# Designing a minibinder against a DUF6318 family protein

The target is a DUF6318 family protein from Helcobacillus massiliensis, or possibly one domain of it. Its site spans a set of strands, the neighboring helices and several loops.

Target sequence: MDKSKLPPENRSLRAPDPKDYPGFYEETDEGEVATLHYFVDAMYYLEATGDPSAVNLVTDDSQCSACVEARDSAVEATSSGNYKSQRRAQILSTNYVRTDEEAGAYLEYTVTPGAVLTGDNAGQEIEGAQFATVSSATWSDGHWKLTAIASRRLDR

Starting binder, 85 residues: MDEKQAREFVEAIAFVVTQGEEFEKNKKSLELLAKFFQEIIKQNLGINLPEDSPKFIVSQAKKAKKEGIKPAEEIKELFSNPLLQ

The predicted pose of the binder on its target:
Amino acid sequence: MDKSKLPPENRSLRAPDPKDYPGFYEETDEGEVATLHYFVDAMYYLEATGDPSAVNLVTDDSQCSACVEARDSAVEATSSGNYKSQRRAQILSTNYVRTDEEAGAYLEYTVTPGAVLTGDNAGQEIEGAQFATVSSATWSDGHWKLTAIASRRLDR
Amino acid sequence: MDEKQAREFVEAIAFVVTQGEEFEKNKKSLELLAKFFQEIIKQNLGINLPEDSPKFIVSQAKKAKKEGIKPAEEIKELFSNPLLQ
């Protein structure tokens, strides 16, 4: 990735590393939760850098249209020169939600305020927010990949 | 059923209607989605829906979808992908 295109403050950013997400490579409930957490962090990294590689790692393109839409929208924005500051998710709680036959990962987080750094709206502030997100996933190629996500904004 | 519970049922149904297509690919994943909403409102609003609520919510969401009933835009905004905002 050519970092010279990035706003100066974003040039030292590093993609989320699976090793920092306990359980990521395990076929377990914890692994699914870790994968959803990784996805959220990967999306904020993509907004700041235009690099979708971390999002791509944990997305099943054929099944998760919401993942693809979010990823492609951010790639489009950054390709057009519109970068944001690195926003950061802070995890409030995790769970694994179950029915009799199925389960999925559950994540609540706040996201820090940020700013639009470049483009026509440079200097525009981005408010912090709070979300709950759920996902389903499939185990493939030695790790989880998201097959669906849904979210609800909690601070509204 | 009080007014707060009734409102949350309406929102839960809207959640399943708007978010459910991808989950519907998986066996009974709409019930999982309804249970997700039940967990959200329990944790964040202190509202406890009846135990059978997930099955009821799914039934009502399927009915609404069949009848072409669409949630209000302001309700749909609550459920938009957070990373598109």

All structures here are computed, and each effect on binding is a judgment drawn from a prediction model's assessment of the interface, not a measurement. Every mutation is in the binder, and each mutant is compared with the template, the best design up to that point.

## 1. E22D

What does E22D, in helix 1, do to predicted binding?

It brings a large loss. Glu22 rests against target Cys64 and Ala148 and hydrogen-bonds to the backbone of target Ser65 and Ala66. Asp22 keeps no lasting contact, and the binder sits differently. Backbone NH groups at the start of a helix suit a carboxylate, and aspartate, one carbon shorter, probably cannot reach them.

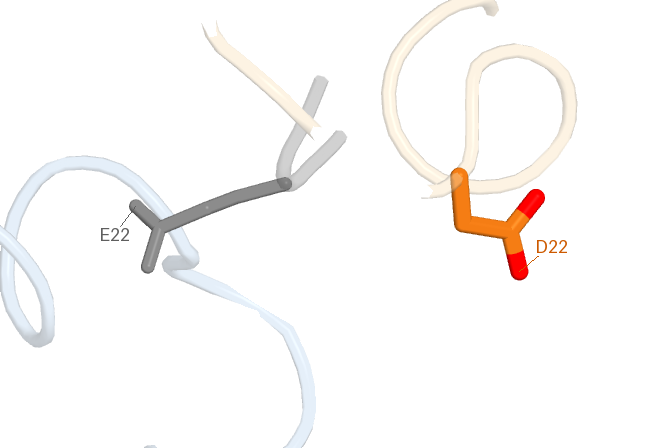
E22D in superposition, with no target residue near enough to draw; close-ups show old side chains gray, new ones orange and target residues blue. Here and below, any dashes link polar atoms that lie close in one sampled model; the text follows the consensus of the predictions, so the two can differ.

## 2. K35N

How does K35N, in helix 2, compare with the template?

It scores about level and is not kept. Lys35 lies against target Val97, whereas Asn35 hydrogen-bonds to the backbone of target Arg98. One modest contact seems to stand in for another.

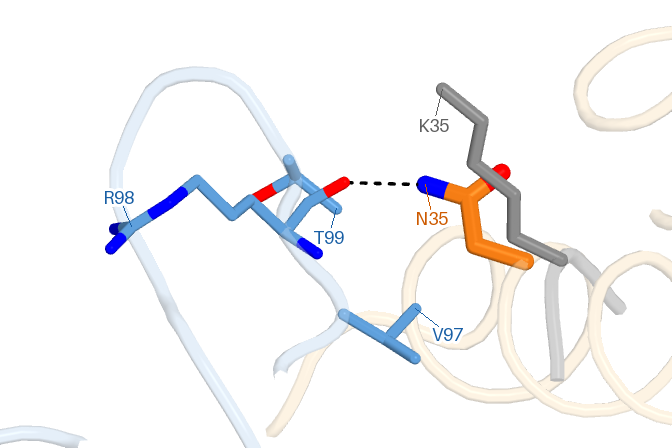
K35N beside target Val97, Arg98 and Thr99.

## 3. F36V

Is F36V, also in helix 2, expected to help or hurt?

It is expected to hurt badly. The Phe36 ring covers target Tyr106, Ala132, Thr133 and Val134, while Val36 reaches only Val97 and Val134. Binder Glu39 also loses target Asn95 and Tyr106, and binder Leu32 trades target Thr99 for Glu102. Valine is probably too small to fill this surface.

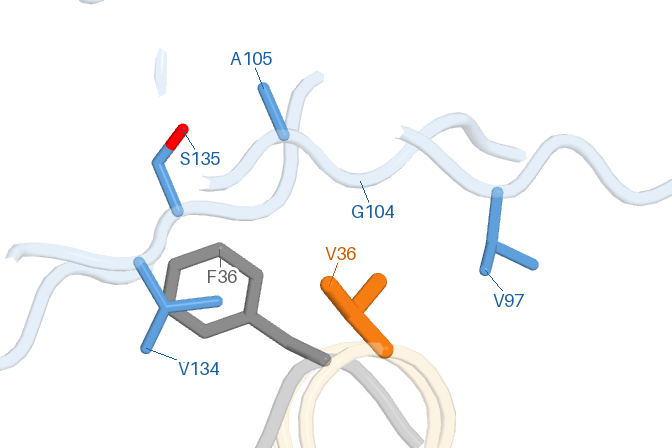
F36V in superposition, with target Val97, Gly104, Ala105, Val134 and Ser135.

## 4. E11L and K25W

What happens when helix 1 carries both E11L and K25W?

The mutant scores far below the template and cannot be placed reliably on the target. In the template, Glu11 forms a salt bridge with target Arg152, and Lys25 grazes target Gln63. Leucine cannot pair with a charge and tryptophan adds bulk, so either could be responsible.

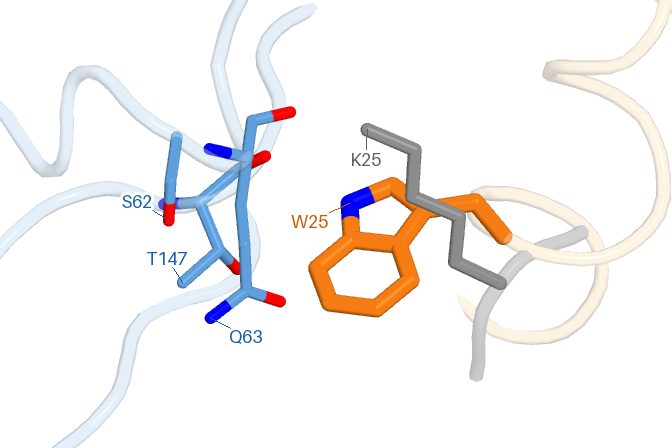
K25W in superposition, with target Ser62, Gln63 and Thr147.

## 5. I75Y

How does I75Y, in helix 4, fare?

It gives a predicted gain and becomes the template. Neither Ile75 nor Tyr75 holds a contact with the target. Elsewhere, binder Glu77 gains a salt bridge with target Arg156, and binder Leu32 meets target Glu102. The effect looks indirect, perhaps a change in how helix 4 settles.

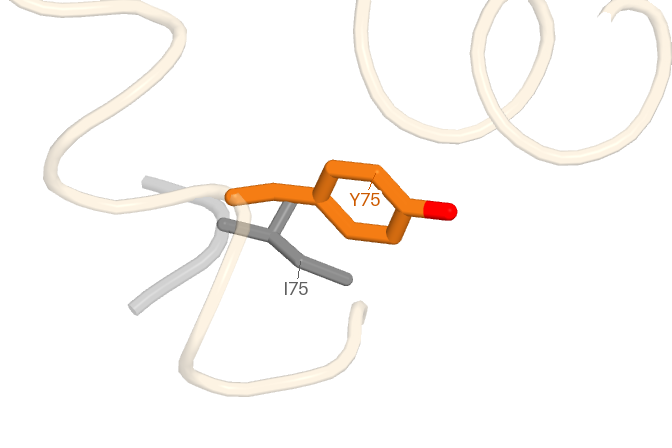
I75Y, with no target residue near enough to draw.

## 6. E22D

What does E22D do with Tyr75 in place?

Again the predicted loss is large. Here Glu22 hydrogen-bonds to target Ser65 and the backbone of target Ala66, which it also leans against. Asp22 yields no trustworthy complex. Since the charge is unchanged, reach is the likely problem.

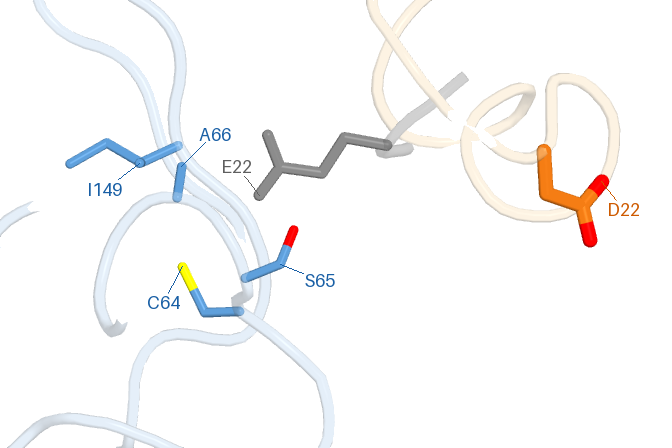
E22D in superposition, with target Cys64, Ser65, Ala66 and Ile149.

## 7. K35R

Where does K35R, in helix 2, score?

It is roughly even with the template, which stays. Lys35 now hydrogen-bonds to the backbone of target Arg98 and touches Arg98 and Thr99. Arg35 retains that bond and the Thr99 contact, though binder Ser29 loses its hydrogen bond to target Glu102. Lysine, arginine and asparagine can all donate to a backbone carbonyl, which may explain the tolerance.

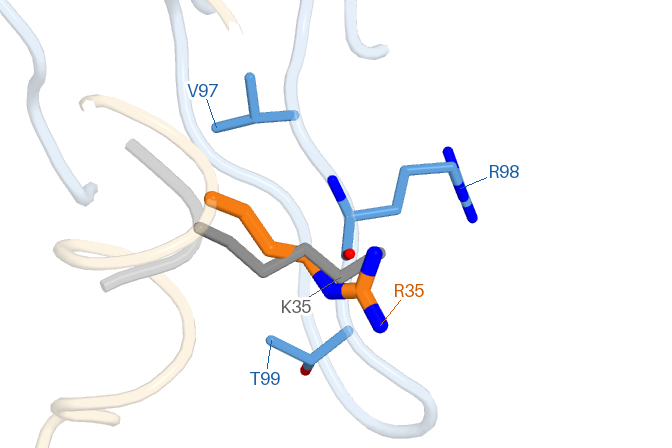
K35R beside target Val97, Arg98 and Thr99.

## 8. E77W

What is predicted for E77W, in helix 4?

A steep loss. Glu77's salt bridge with target Arg156 disappears, and Trp77 finds no stable partner. Binder Ser29, Asn44 and Leu78 also lose contacts with target Glu102, Leu154 and Arg152, respectively. The charge pair may help hold this end of the interface, although tryptophan's bulk could also be at fault.

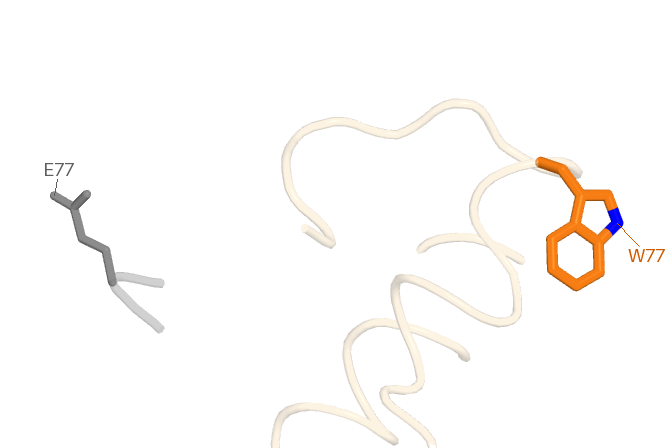
E77W in superposition, with no target residue near enough to draw.

## 9. F36Q

How does helix 2 respond to F36Q?

The mutant falls far below the template. Phe36 sits against target Val134, whereas Gln36 leaves the binder's placement uncertain. With both small, nonpolar valine and longer, polar glutamine faring poorly, this spot appears to need a large hydrophobic side chain.

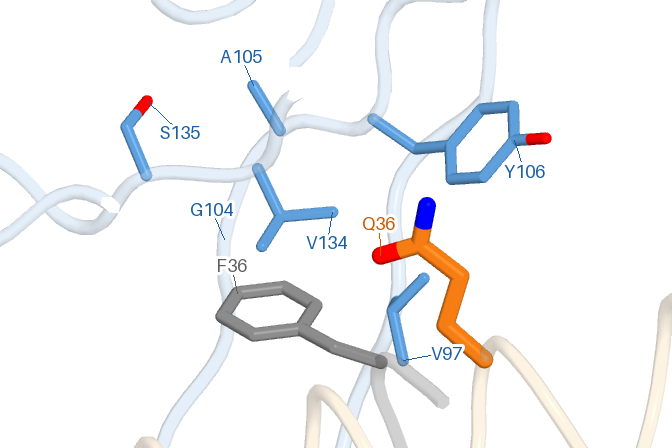
F36Q in superposition, with target Val97, Gly104, Tyr106 and Val134.

## 10. I40R

Does I40R, one turn along helix 2, raise or lower predicted binding?

It lowers it sharply, leaving no dependable binding mode. Ile40 nestles among target Tyr106, Ala132 and Arg152. Arginine would put a long, positive side chain into a snug space beside another positive charge, probably causing both crowding and repulsion.

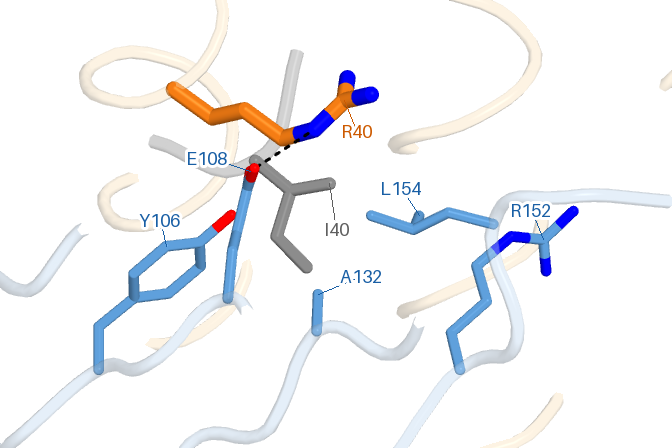
I40R with target Tyr106, Glu108, Ala132, Arg152 and Leu154.

## 11. K25R

What follows from K25R, in helix 1?

A large predicted loss follows, with no convincing placement of the binder. Lys25 only brushes target Ser65, and arginine preserves its charge, so the contacts do not explain the result. Even a conservative mutation at the rim can matter.

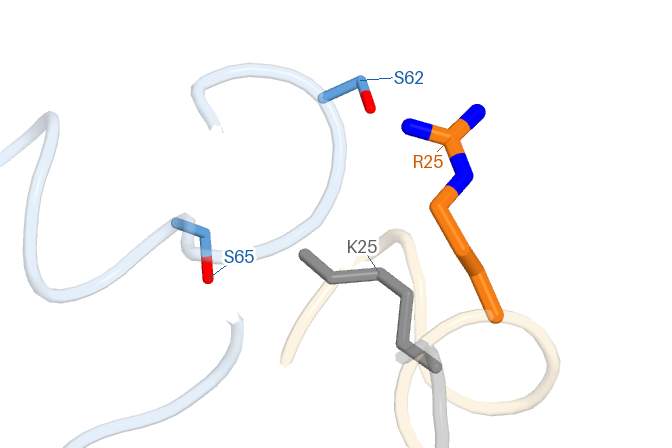
K25R near target Ser62 and Ser65.

## 12. E31Y

Is E31Y, early in helix 2, expected to help or hurt?

It is expected to hurt. Glu31 and Tyr31 both lie against target Thr99, so the ring wins no new partner. The contacts offer no clear cause, though a charged side chain may better suit this edge.

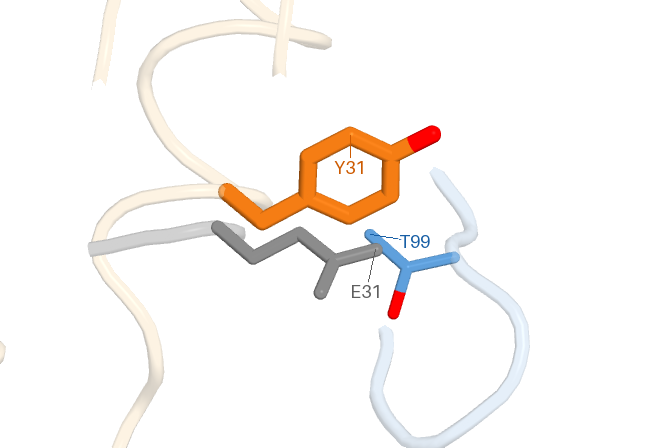
E31Y beside target Thr99.

## 13. K28R and Q43F

How do K28R, in the loop before helix 2, and Q43F, within that helix, score together?

They score below the template. Lys28 touches target Ser136, and Arg28 adds target Glu102. Gln43 rests on target Tyr106, while Phe43 merely skims Asn95, Tyr106 and Glu108. The ring may fit this fairly polar patch poorly, but the two effects cannot be separated.

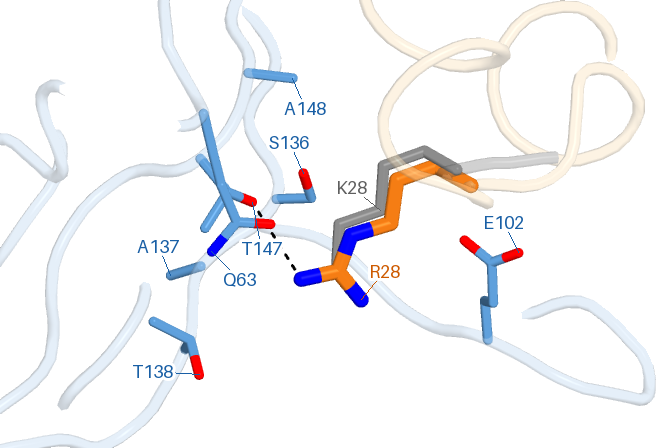
K28R with target Gln63, Glu102, Ser136 and Thr147 among its neighbors.

## 14. E22D and F23Q

What comes of pairing E22D with F23Q in helix 1?

The predicted loss is severe, and no reliable complex emerges. In the template, Glu22 bonds to target Ser65 and Ala66, and Phe23 covers target Ala148, Ile149 and Ala150. Glutamine seems a poor match for that nonpolar strand, but E22D alone already causes a large drop, so the cost of F23Q is unknown.

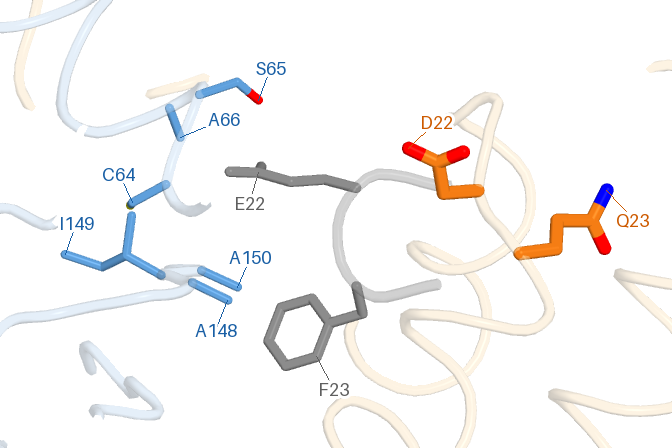
E22D and F23Q in superposition, with target Cys64 to Ala66 and Ala148 to Ala150.

## 15. L83F

What does L83F do in the binder's C-terminal tail?

This mutant scores above the template and replaces it. Leu83 touches target Met43 and Tyr44, and Phe83 extends to Phe39 and Val40 as well. The larger ring probably fills this hydrophobic patch more completely. Binder Asn81 gains a hydrogen bond to the backbone of target Ala66, while binder Ser29 loses its bond to target Glu102 and binder Leu78 leaves target Arg152.

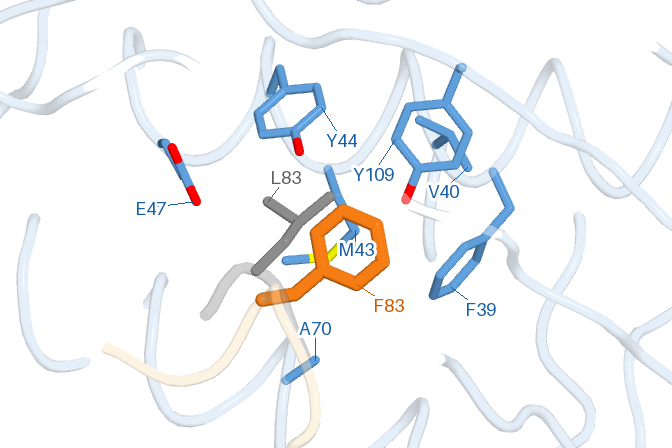
L83F with target Phe39, Val40, Met43 and Tyr44 among its neighbors.

## 16. K28N and S29G

How do K28N and S29G, at the entrance to helix 2, fare?

The pair yields a predicted gain and is carried forward. Lys28 has only glancing contacts with target Gln63, Glu102, Ser136 and Thr147, whereas Asn28 settles against Thr99 and Glu101. Ser29 touches target Glu102 and bonds to it through its own backbone, but Gly29 hardly meets it.

Binder Phe15 and Phe23 gain target Ser151 and Val134, respectively. Binder Lys25 takes over from Asn26 in bonding to the backbone of target Gln63, and binder Asn44 loses target Leu154. Asparagine and glycine both suit turns and may let the loop reseat, though neither can be credited alone.

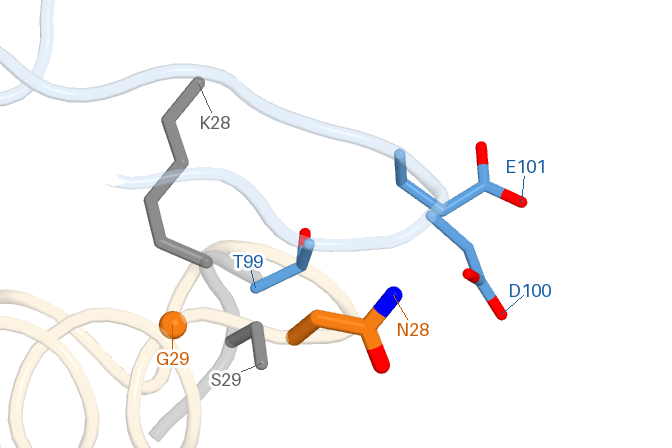
K28N and S29G in superposition, with target Thr99, Asp100 and Glu101.

## 17. K25L and L78F

What is predicted for K25L in helix 1 with L78F in helix 4?

They score far below the template, and the binder's position becomes doubtful. Leucine cannot make Lys25's hydrogen bond to the backbone of target Gln63. Leu78 fits against target Arg152 and Arg156 and shares a backbone hydrogen bond with Arg153, an arrangement a ring might disturb. Either mutation could account for the loss.

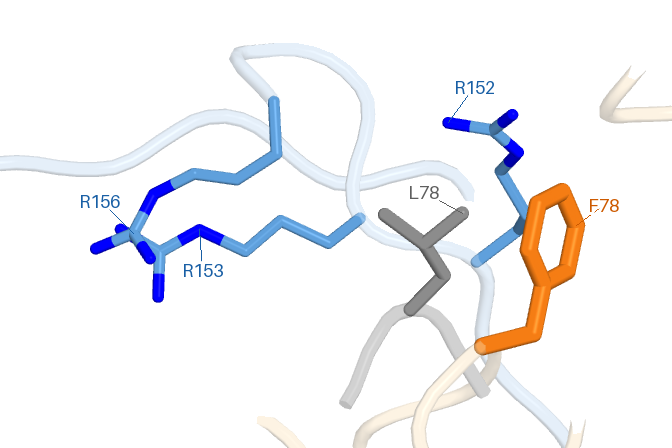
L78F in superposition, with target Arg152, Arg153 and Arg156.

## The resulting design

The best design is mutant 16, carrying K28N, S29G, I75Y and L83F. It scores far above the starting binder, and its interface is predicted with confidence.

Final sequence: MDEKQAREFVEAIAFVVTQGEEFEKNKNGLELLAKFFQEIIKQNLGINLPEDSPKFIVSQAKKAKKEGIKPAEEYKELFSNPFLQ

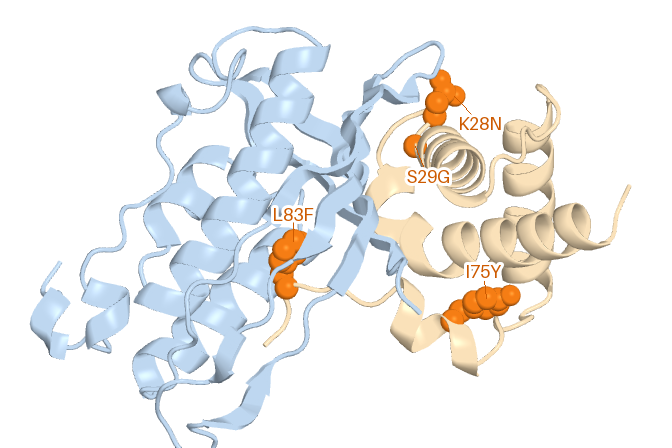
The final complex, with the target pale blue, the binder pale orange and side chains that differ from the start as orange spheres.

## What this target wants

The predictions favor hydrophobic side chains on the target's strands: binder Phe36 over target Tyr106 and Val134, with Ile40 beside it. Binder Phe15 and Phe23 cover the strand around target Ala150, though neither is tested alone. On the target's helical patch from Phe39 to Tyr44, phenylalanine is preferred to leucine at binder position 83.

Around this core, they favor a full-length glutamate at binder position 22 for target Ser65 and Ala66, and Glu77 for target Arg156. Binder Glu11 pairs with target Arg152, but its separate worth is unknown. Tyr75 and the Asn28 and Gly29 pair are also favored, possibly for shaping the binder, while position 35 accepts lysine, arginine or asparagine.

The predictions argue against shortening Glu22, making position 36 small or polar, putting arginine at 40, or placing aromatic rings at 31 or 77. Lys25 is best retained, since every mutant that replaces it scores far lower, although only arginine is tested alone.